User: How can a nanobody grip a helical surface that mixes aromatic rings, which favor burial, with charged and polar groups, which need water or a partner? My target is an ANR family transcriptional regulator from Aeromonas.

Target: MSIQNIKFNGERPNGYQALASRAAEFERQGLYTQASDMWAVAHTAAKNSQNKHWAQCRIDYCVMALQRNWKVAA

Starting nanobody: DVQLVESGGGLVQPGGSLRLSCAASGFTIYSAIMGWFRQAPGKEREFIGTISARRGRTWYAVSEKGRFTISRDNSKNTLYLQMNSLRPEDTAVYYCARGKPFTPEPEYDYWGQGTLVTVSS

Here is the predicted structure of the unmutated complex.
């Protein structure tokens, strides 16, 4: 059971903050596929340009980590 | 100990160009999201742009697109801001900052002391 359940169809649970928080946690755990997917969803949910750019930066990091298939210090 | 030191500021004529440097120590700039900011007298700190970790993809505030370019030299562990077509409105203290990892929103945990750019009218 995940301790970070996101409620479906709520603006707050499906808003940028909730999605990005889950993405950041996947990234911290080194789960780069899950992180990249969640950051992509957060990117589409972002309403301001700073959050949108931030999410894109995190997607780029996760994709590069997967492509190298190495343990990479963040 | 993380430190960021901006340099390269000074007095420049309108229409001129200036390249700012941000020397980093205590971490590898290649592995960090880095940002450039500025603060004009009496105004809030303004975002200029970011460069992503590793790939070095850049993103800019819409107002600065086309005049400013962010780059880095990983062998010197130094971030750059190339500013062209400078205007008096660009007069400000310029800061570089390191992005805080694992945050849902843009957060910067280390800042330089800033370098003053003055564009004379």
């Amino acid at each position: 059971m995940s301790i970070q359940n996101i409620k479906f169809n709520g603006e707050r649970p499906n808003g940028y903050q909730a999605l990005a928080s889950r993405a950041a946690e996947f990234e911290r755990q080194g789960l780069y596929t899950q992180a990249s997917d969640m950051w992509a969803v957060a990117h589409t949910a972002a309403k301001n340009s700073q959050n949108k750019h931030w999410a894109q930066c995190r997607i780029d990091y996760c994709v590069m980590a997967l492509q190298r298939n190495w343990k990479v210090a963040a | 100990d993380v430190q960021l030191v901006e340099s390269g500021g000074g007095l420049v004529q309108p229409g001129g160009s200036l390249r700012l440097s941000c020397a980093a120590s205590g971490f590898t700039i290649y592995s960090a999201i880095m940002g450039w900011f500025r603060q004009a007298p009496g105004k809030e700190r303004e975002f200029i742009g970011t460069i992503s970790a590793r790939r070095g993809r850049t993103w800019y505030a819409v107002s600065e697109k086309g005049r400013f370019t962010i780059s880095r030299d990983n062998s010197k562990n130094t971030l750059y801001l190339q500013m062209n077509s400078l205007r008096p409105e660009d007069t400000a203290v310029y800061y570089c900052a390191r992005g805080k990892p694992f945050t849902p929103e843009p957060e910067y945990d280390y800042w330089g002391q800033g370098t003053l750019v003055t564009v004379s009218s």

Expert: It has to cover the rings without stranding the polar groups. All structures and outcomes here are computed, with no assay behind them. Numbering is sequential along each chain, not by an antibody scheme.

User: Each step builds on the best design so far. Do K to R at position 100 and F to G at position 102 sacrifice binding strength?

Expert: Yes, predicted strength is sacrificed. In the binder's CDR3 loop, F102 rests against target E27 and R28, while K100 grazes target W54. The variant has no reliable pose, plausibly because glycine removes the ring and loosens the loop.

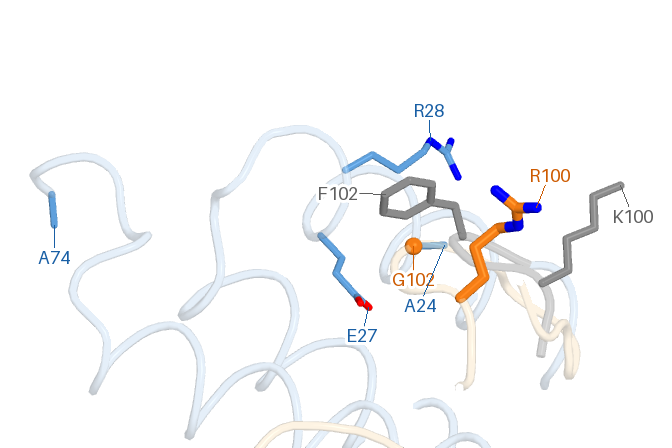
F to G at position 102 and K to R at position 100, old side chains gray and new orange, with target E27 and R28 in blue. Only one of the repeated predictions is pictured each time, with dashes for its possible hydrogen bonds; the text counts only contacts that most of the models share.

User: Evaluate the effect on affinity of F to T at position 102 alone.

Expert: Predicted affinity decreases, and no dependable pose emerges. Threonine is probably too small to cover the nonpolar stems of target E27 and R28 as the ring does.

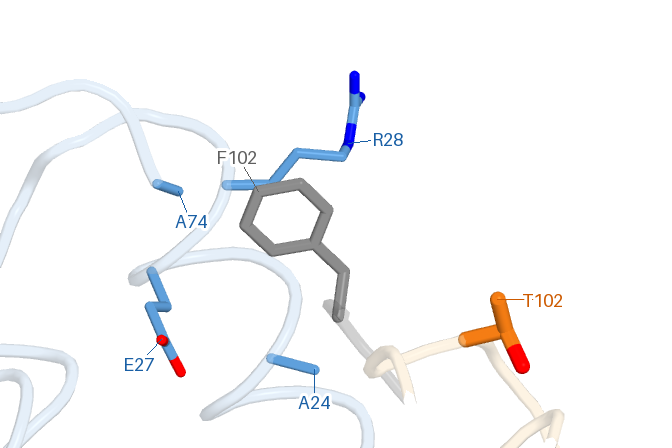
F to T at position 102, laid onto the earlier pose near target E27 and R28.

User: Does G to A at position 99 with T to W at position 103 outperform the best design so far?

Expert: No, it is predicted to underperform. Binder G99 skims target W54, and binder T103 makes a backbone hydrogen bond to it. Tryptophan may crowd that arrangement, though the variant's placement is uncertain.

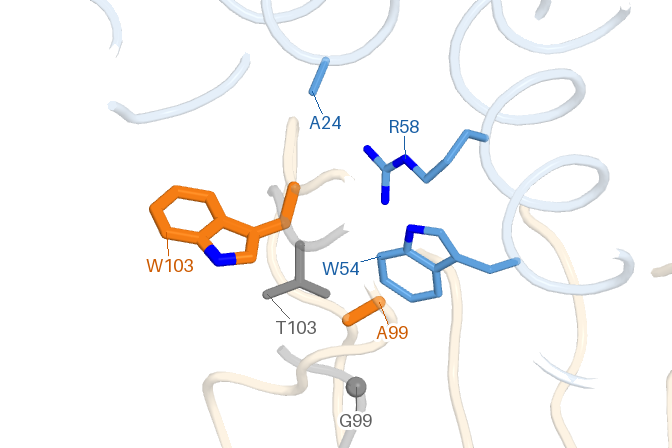
T to W at position 103 and G to A at position 99, with target A24, W54 and R58.

User: Do I to L at position 33 and P to Y at position 106 cost binding strength?

Expert: Yes, modelled strength falls. Binder I33, in CDR1, contacts target W54, C57 and R58; binder P106, in CDR3, meets target Q50, N51 and W54. Both edits reshape side chains touching one tryptophan, and without a trustworthy pose neither can be singled out.

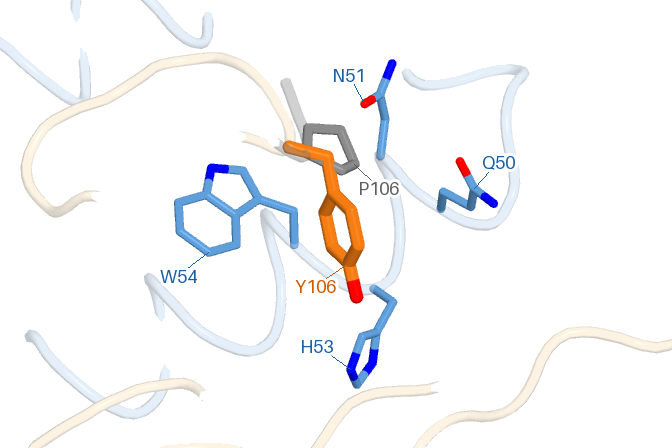
P to Y at position 106, with target Q50, N51, H53 and W54.

User: How do P to E at position 104 and P to A at position 106 affect affinity?

Expert: Computed affinity decreases. Binder P104 lies against target A20 and makes a backbone hydrogen bond to target Y16. Losing both prolines may relax CDR3, and the variant finds no convincing pose.

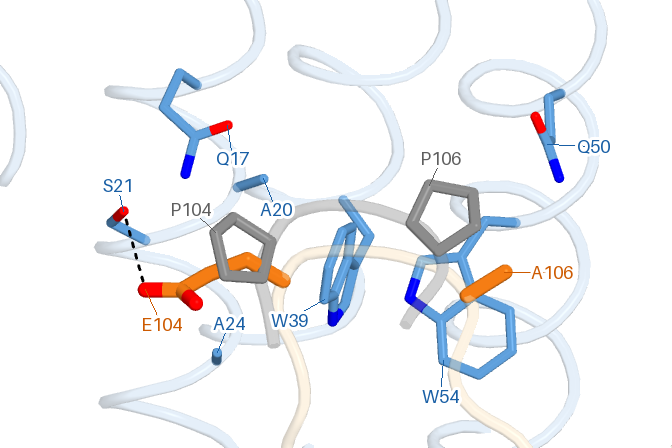
P to E at position 104 and P to A at position 106, with target A20, Q50 and W54.

User: Does R to S at position 57 with E to D at position 105 beat the best design so far?

Expert: No, it underperforms in the prediction, so the starting design stands. Binder R57, in CDR2, forms a salt bridge with target D60, and binder E105 touches target Y16. Serine lacks the charge and aspartate has less reach; either could matter, as the new pose is unresolved.

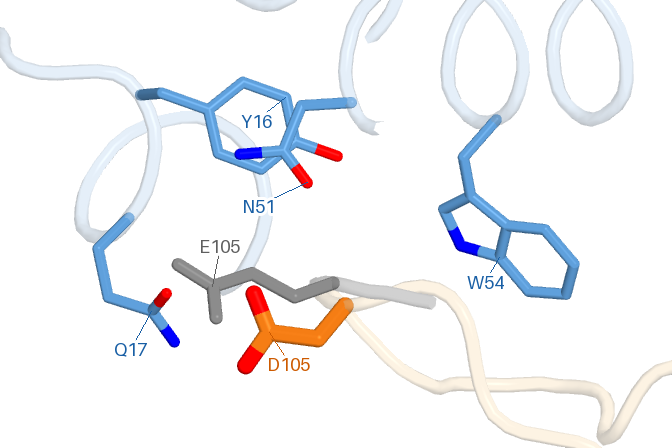
E to D at position 105, with target Y16, Q17 and N51.

User: Do S to I at position 31 and I to V at position 33 sacrifice strength?

Expert: No, predicted strength improves, and both edits carry forward. Binder V33 keeps target W54 and C57 but gives up R58, while position 31 has no consistent contact before or after. The smaller valine may fit more easily, but the contacts do not explain the gain.

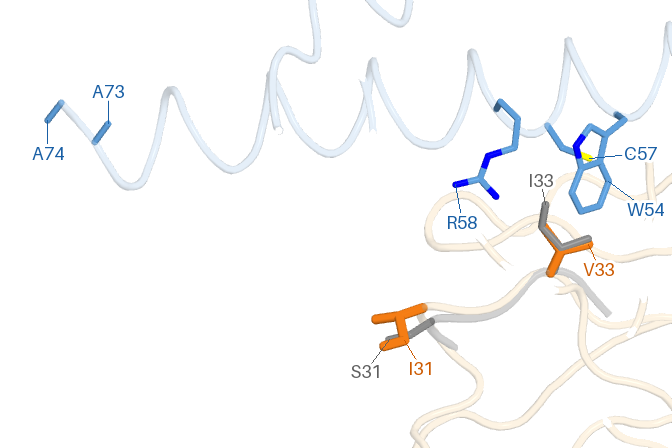
I to V at position 33 and S to I at position 31, with target W54, C57 and R58.

User: Evaluate S to G at position 52.

Expert: Predicted affinity increases, and the edit stays. Serine sits against target C57, which glycine only brushes. Removing the side chain may let CDR2 settle against the helix.

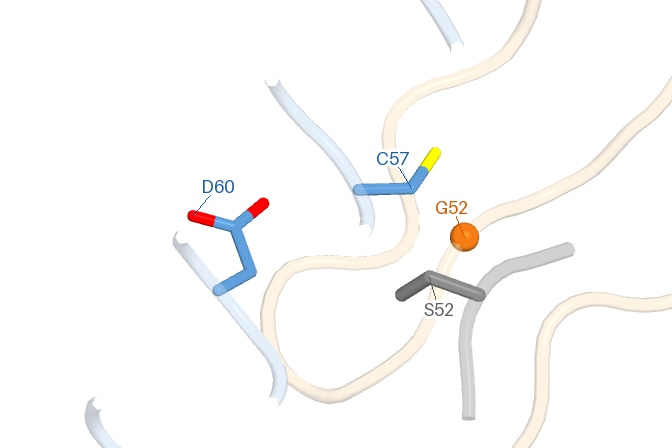
S to G at position 52, with target C57 and D60.

User: Does Y to K at position 30 with A to V at position 53 outperform that design?

Expert: Yes, it is predicted to outperform, and both edits are kept. Binder position 30 loses its contact with target M64, but V53 presses against target Y61, which alanine hardly reaches. That added nonpolar contact is the likelier benefit.

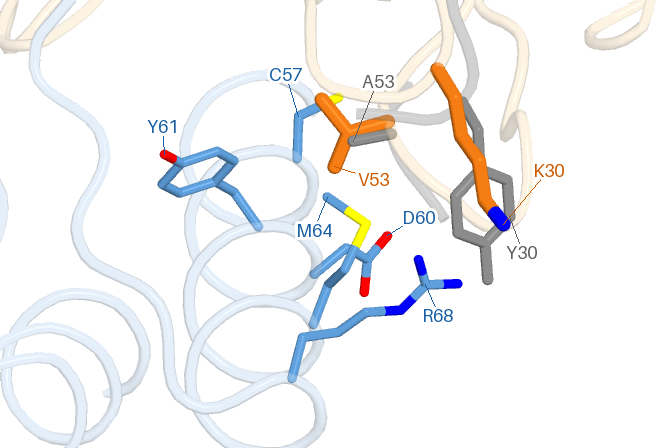
A to V at position 53 and Y to K at position 30, with target Y61 and M64.

User: Do the reversals K to Y at position 30 and I to S at position 31 sacrifice strength?

Expert: No, expected strength is preserved, though the reversals are not adopted. Binder Y30 regains target M64, which either residue at position 31 now touches, and binder F47 picks up target Q50. Positions 30 and 31 appear tolerant.

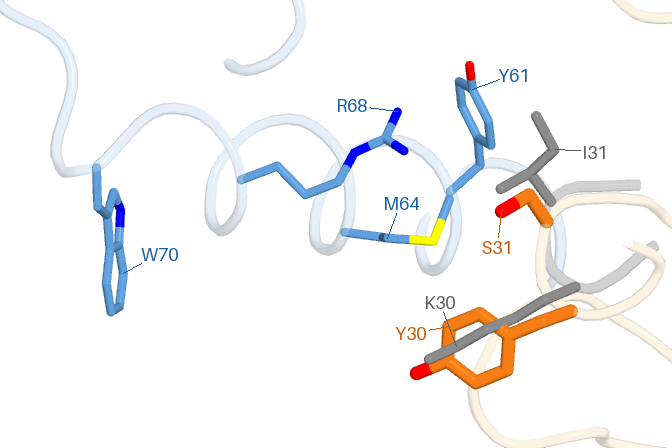
I to S at position 31 and K to Y at position 30, with target Y61, M64 and W70.

User: What does T to D at position 58 do to affinity?

Expert: Predicted affinity decreases sharply, with no credible pose. Binder T58 only grazes target H53, so the contacts leave this large loss unexplained.

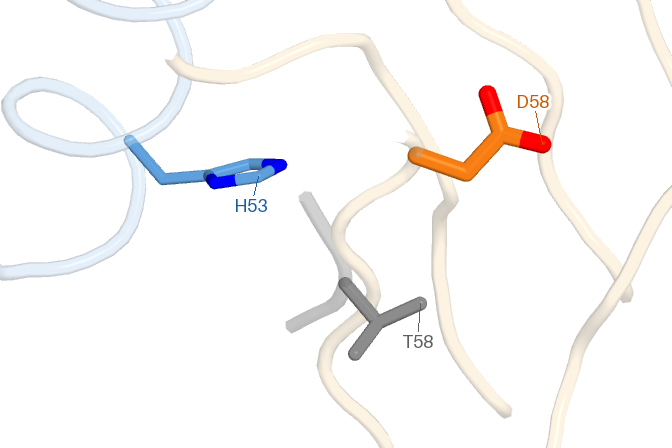
T to D at position 58, laid onto the earlier pose near target H53.

User: Does V to Y at position 33 with P to L at position 106 outperform the best design so far?

Expert: No, its modelled binding is far weaker. Binder V33 and P106 both touch target W54, but the variant docks differently, with Y33 on target R22 and L106 on target I3 and P13. The larger pair probably cannot fit the original site.

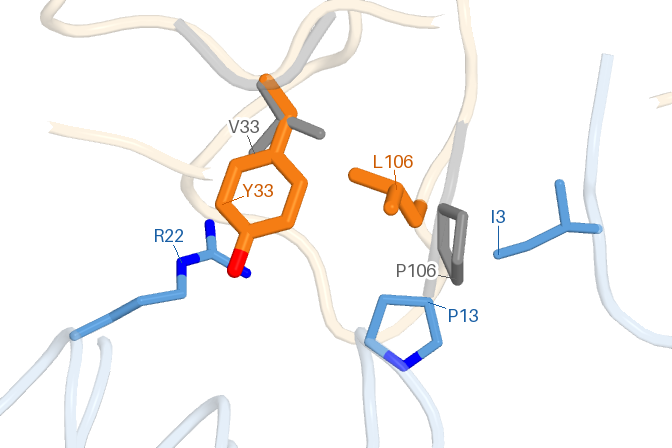
P to L at position 106 and V to Y at position 33, with the old binder laid onto the new pose near target I3, P13 and R22.

User: Do R to I at position 54 and P to D at position 101 sacrifice strength?

Expert: Yes, a great deal of predicted strength is lost. Binder R54 contacts target M64 and hydrogen bonds to target Q67, while binder P101 skims target R58. Losing that bond or proline's stiffness could be responsible; the variant cannot be placed reliably.

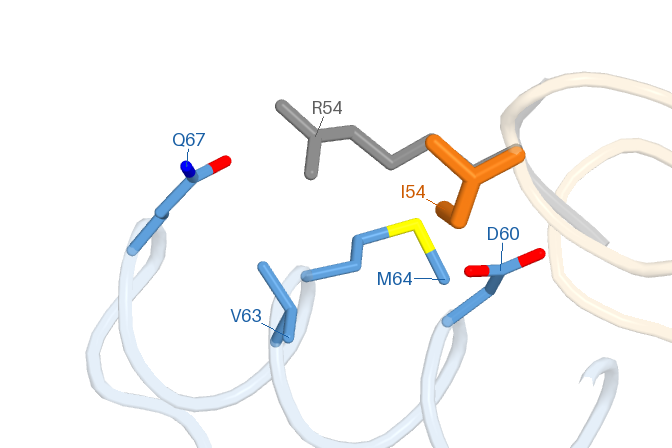
R to I at position 54, laid onto the earlier pose near target D60, M64 and Q67.

User: Evaluate T to D at position 58 together with G to A at position 99.

Expert: Computed affinity increases, and both edits carry forward. Binder A99 nestles against target W54, while D58 still only grazes target H53. Binder R54 gains a salt bridge to target D60, and binder R57 a backbone hydrogen bond to target H53. Binder I31 leaves target M64, and binder T50 loses its hydrogen bond to target H53.

Alanine's methyl may fill a gap beside the ring. Yet each edit also appears in a losing step, so the benefit seems to depend on context.

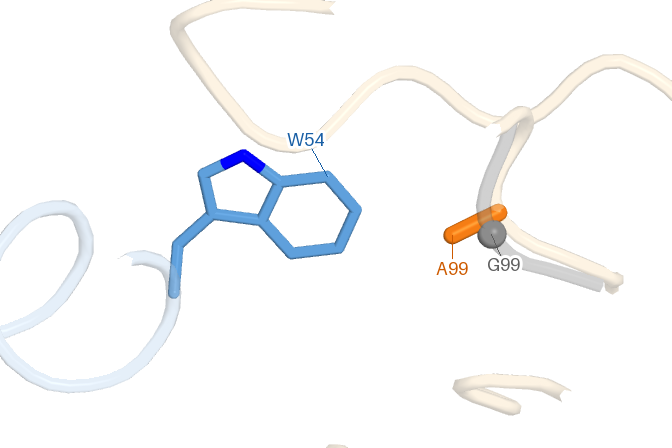
G to A at position 99, with target W54.

User: Does V to N at position 53 with P to Y at position 104 outperform this design?

Expert: No, it is predicted to underperform badly. Binder V53 covers target D60, Y61 and M64, whereas asparagine makes only glancing contacts. Binder Y104 keeps proline's contacts and adds target Q17. Elsewhere, hydrogen bonds to target R28 and N51 and a contact with target S49 disappear. A polar amide may suit valine's largely nonpolar patch poorly.

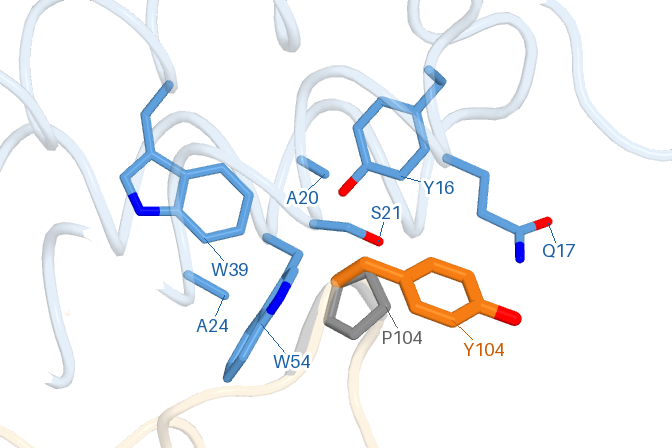
P to Y at position 104, with target Y16, Q17 and A20.

User: Does P to Y at position 104 sacrifice strength when paired with P to F at position 106?

Expert: No, predicted strength is preserved, and the best design so far stands. Binder Y104 adds target Q17, F106 adds target H53, and V53 reaches target W70, perhaps offsetting lost hydrogen bonds to target H53 and N51 and the lost S49 contact. Tyrosine's tolerance here casts suspicion on asparagine in the previous step.

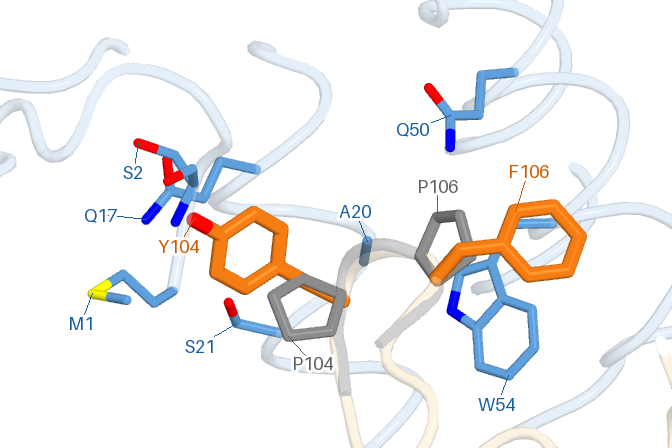
P to Y at position 104 and P to F at position 106, with target Q17, A20, Q50 and W54.

User: How do I to T at position 31 and V to A at position 53 affect affinity?

Expert: Expected affinity decreases, so neither is kept. Binder I31 rests on target W70, whereas T31 merely brushes target Y61. Binder A53 keeps none of valine's contacts. Both edits shed nonpolar surface, a likely cause.

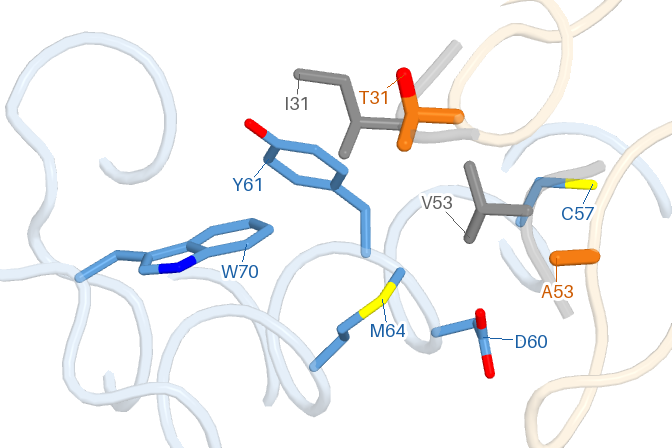
V to A at position 53 and I to T at position 31, with target D60, Y61, M64 and W70.

User: Which design is best overall, and what does this target want?

Expert: The best design is: DVQLVESGGGLVQPGGSLRLSCAASGFTIKIAVMGWFRQAPGKEREFIGTIGVRRGRDWYAVSEKGRFTISRDNSKNTLYLQMNSLRPEDTAVYYCARAKPFTPEPEYDYWGQGTLVTVSS

It carries K30, I31, V33, G52, V53, D58 and A99. Its predicted binding is far better than the start's, with moderate confidence in the interface.

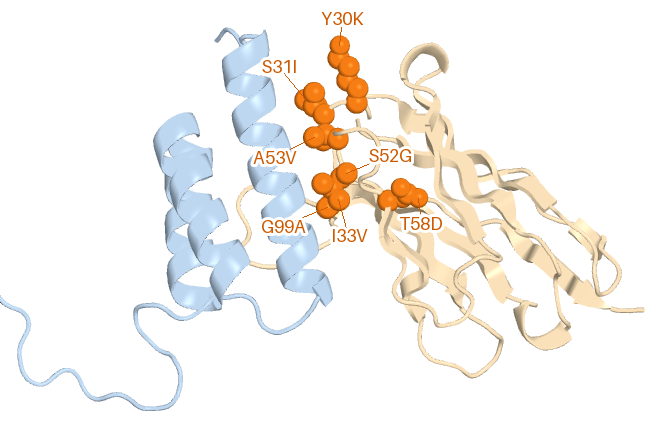
The final complex, target pale blue and binder pale orange, with side chains that differ from the start as orange spheres.

The predictions favor compact nonpolar side chains around target W54, supplied by binder V33, A99 and P106, alongside the backbone hydrogen bond from T103. In CDR2, they favor glycine at 52, valine at 53 against target Y61 and M64, and arginines at 54 and 57 pairing with target D60. Binder W59, never edited, covers target S49, Q50 and H53. In CDR3, they favor an aromatic ring at 102 against target E27 and R28.

They disfavor shrinking binder F102 and introducing D58 without A99. Paired edits also suggest avoiding bulk at binder positions 33 and 103, a small or polar residue at 53, and loss of either arginine. Binder positions 104 and 106 accept prolines or an aromatic pair, but fare worse with glutamate and alanine.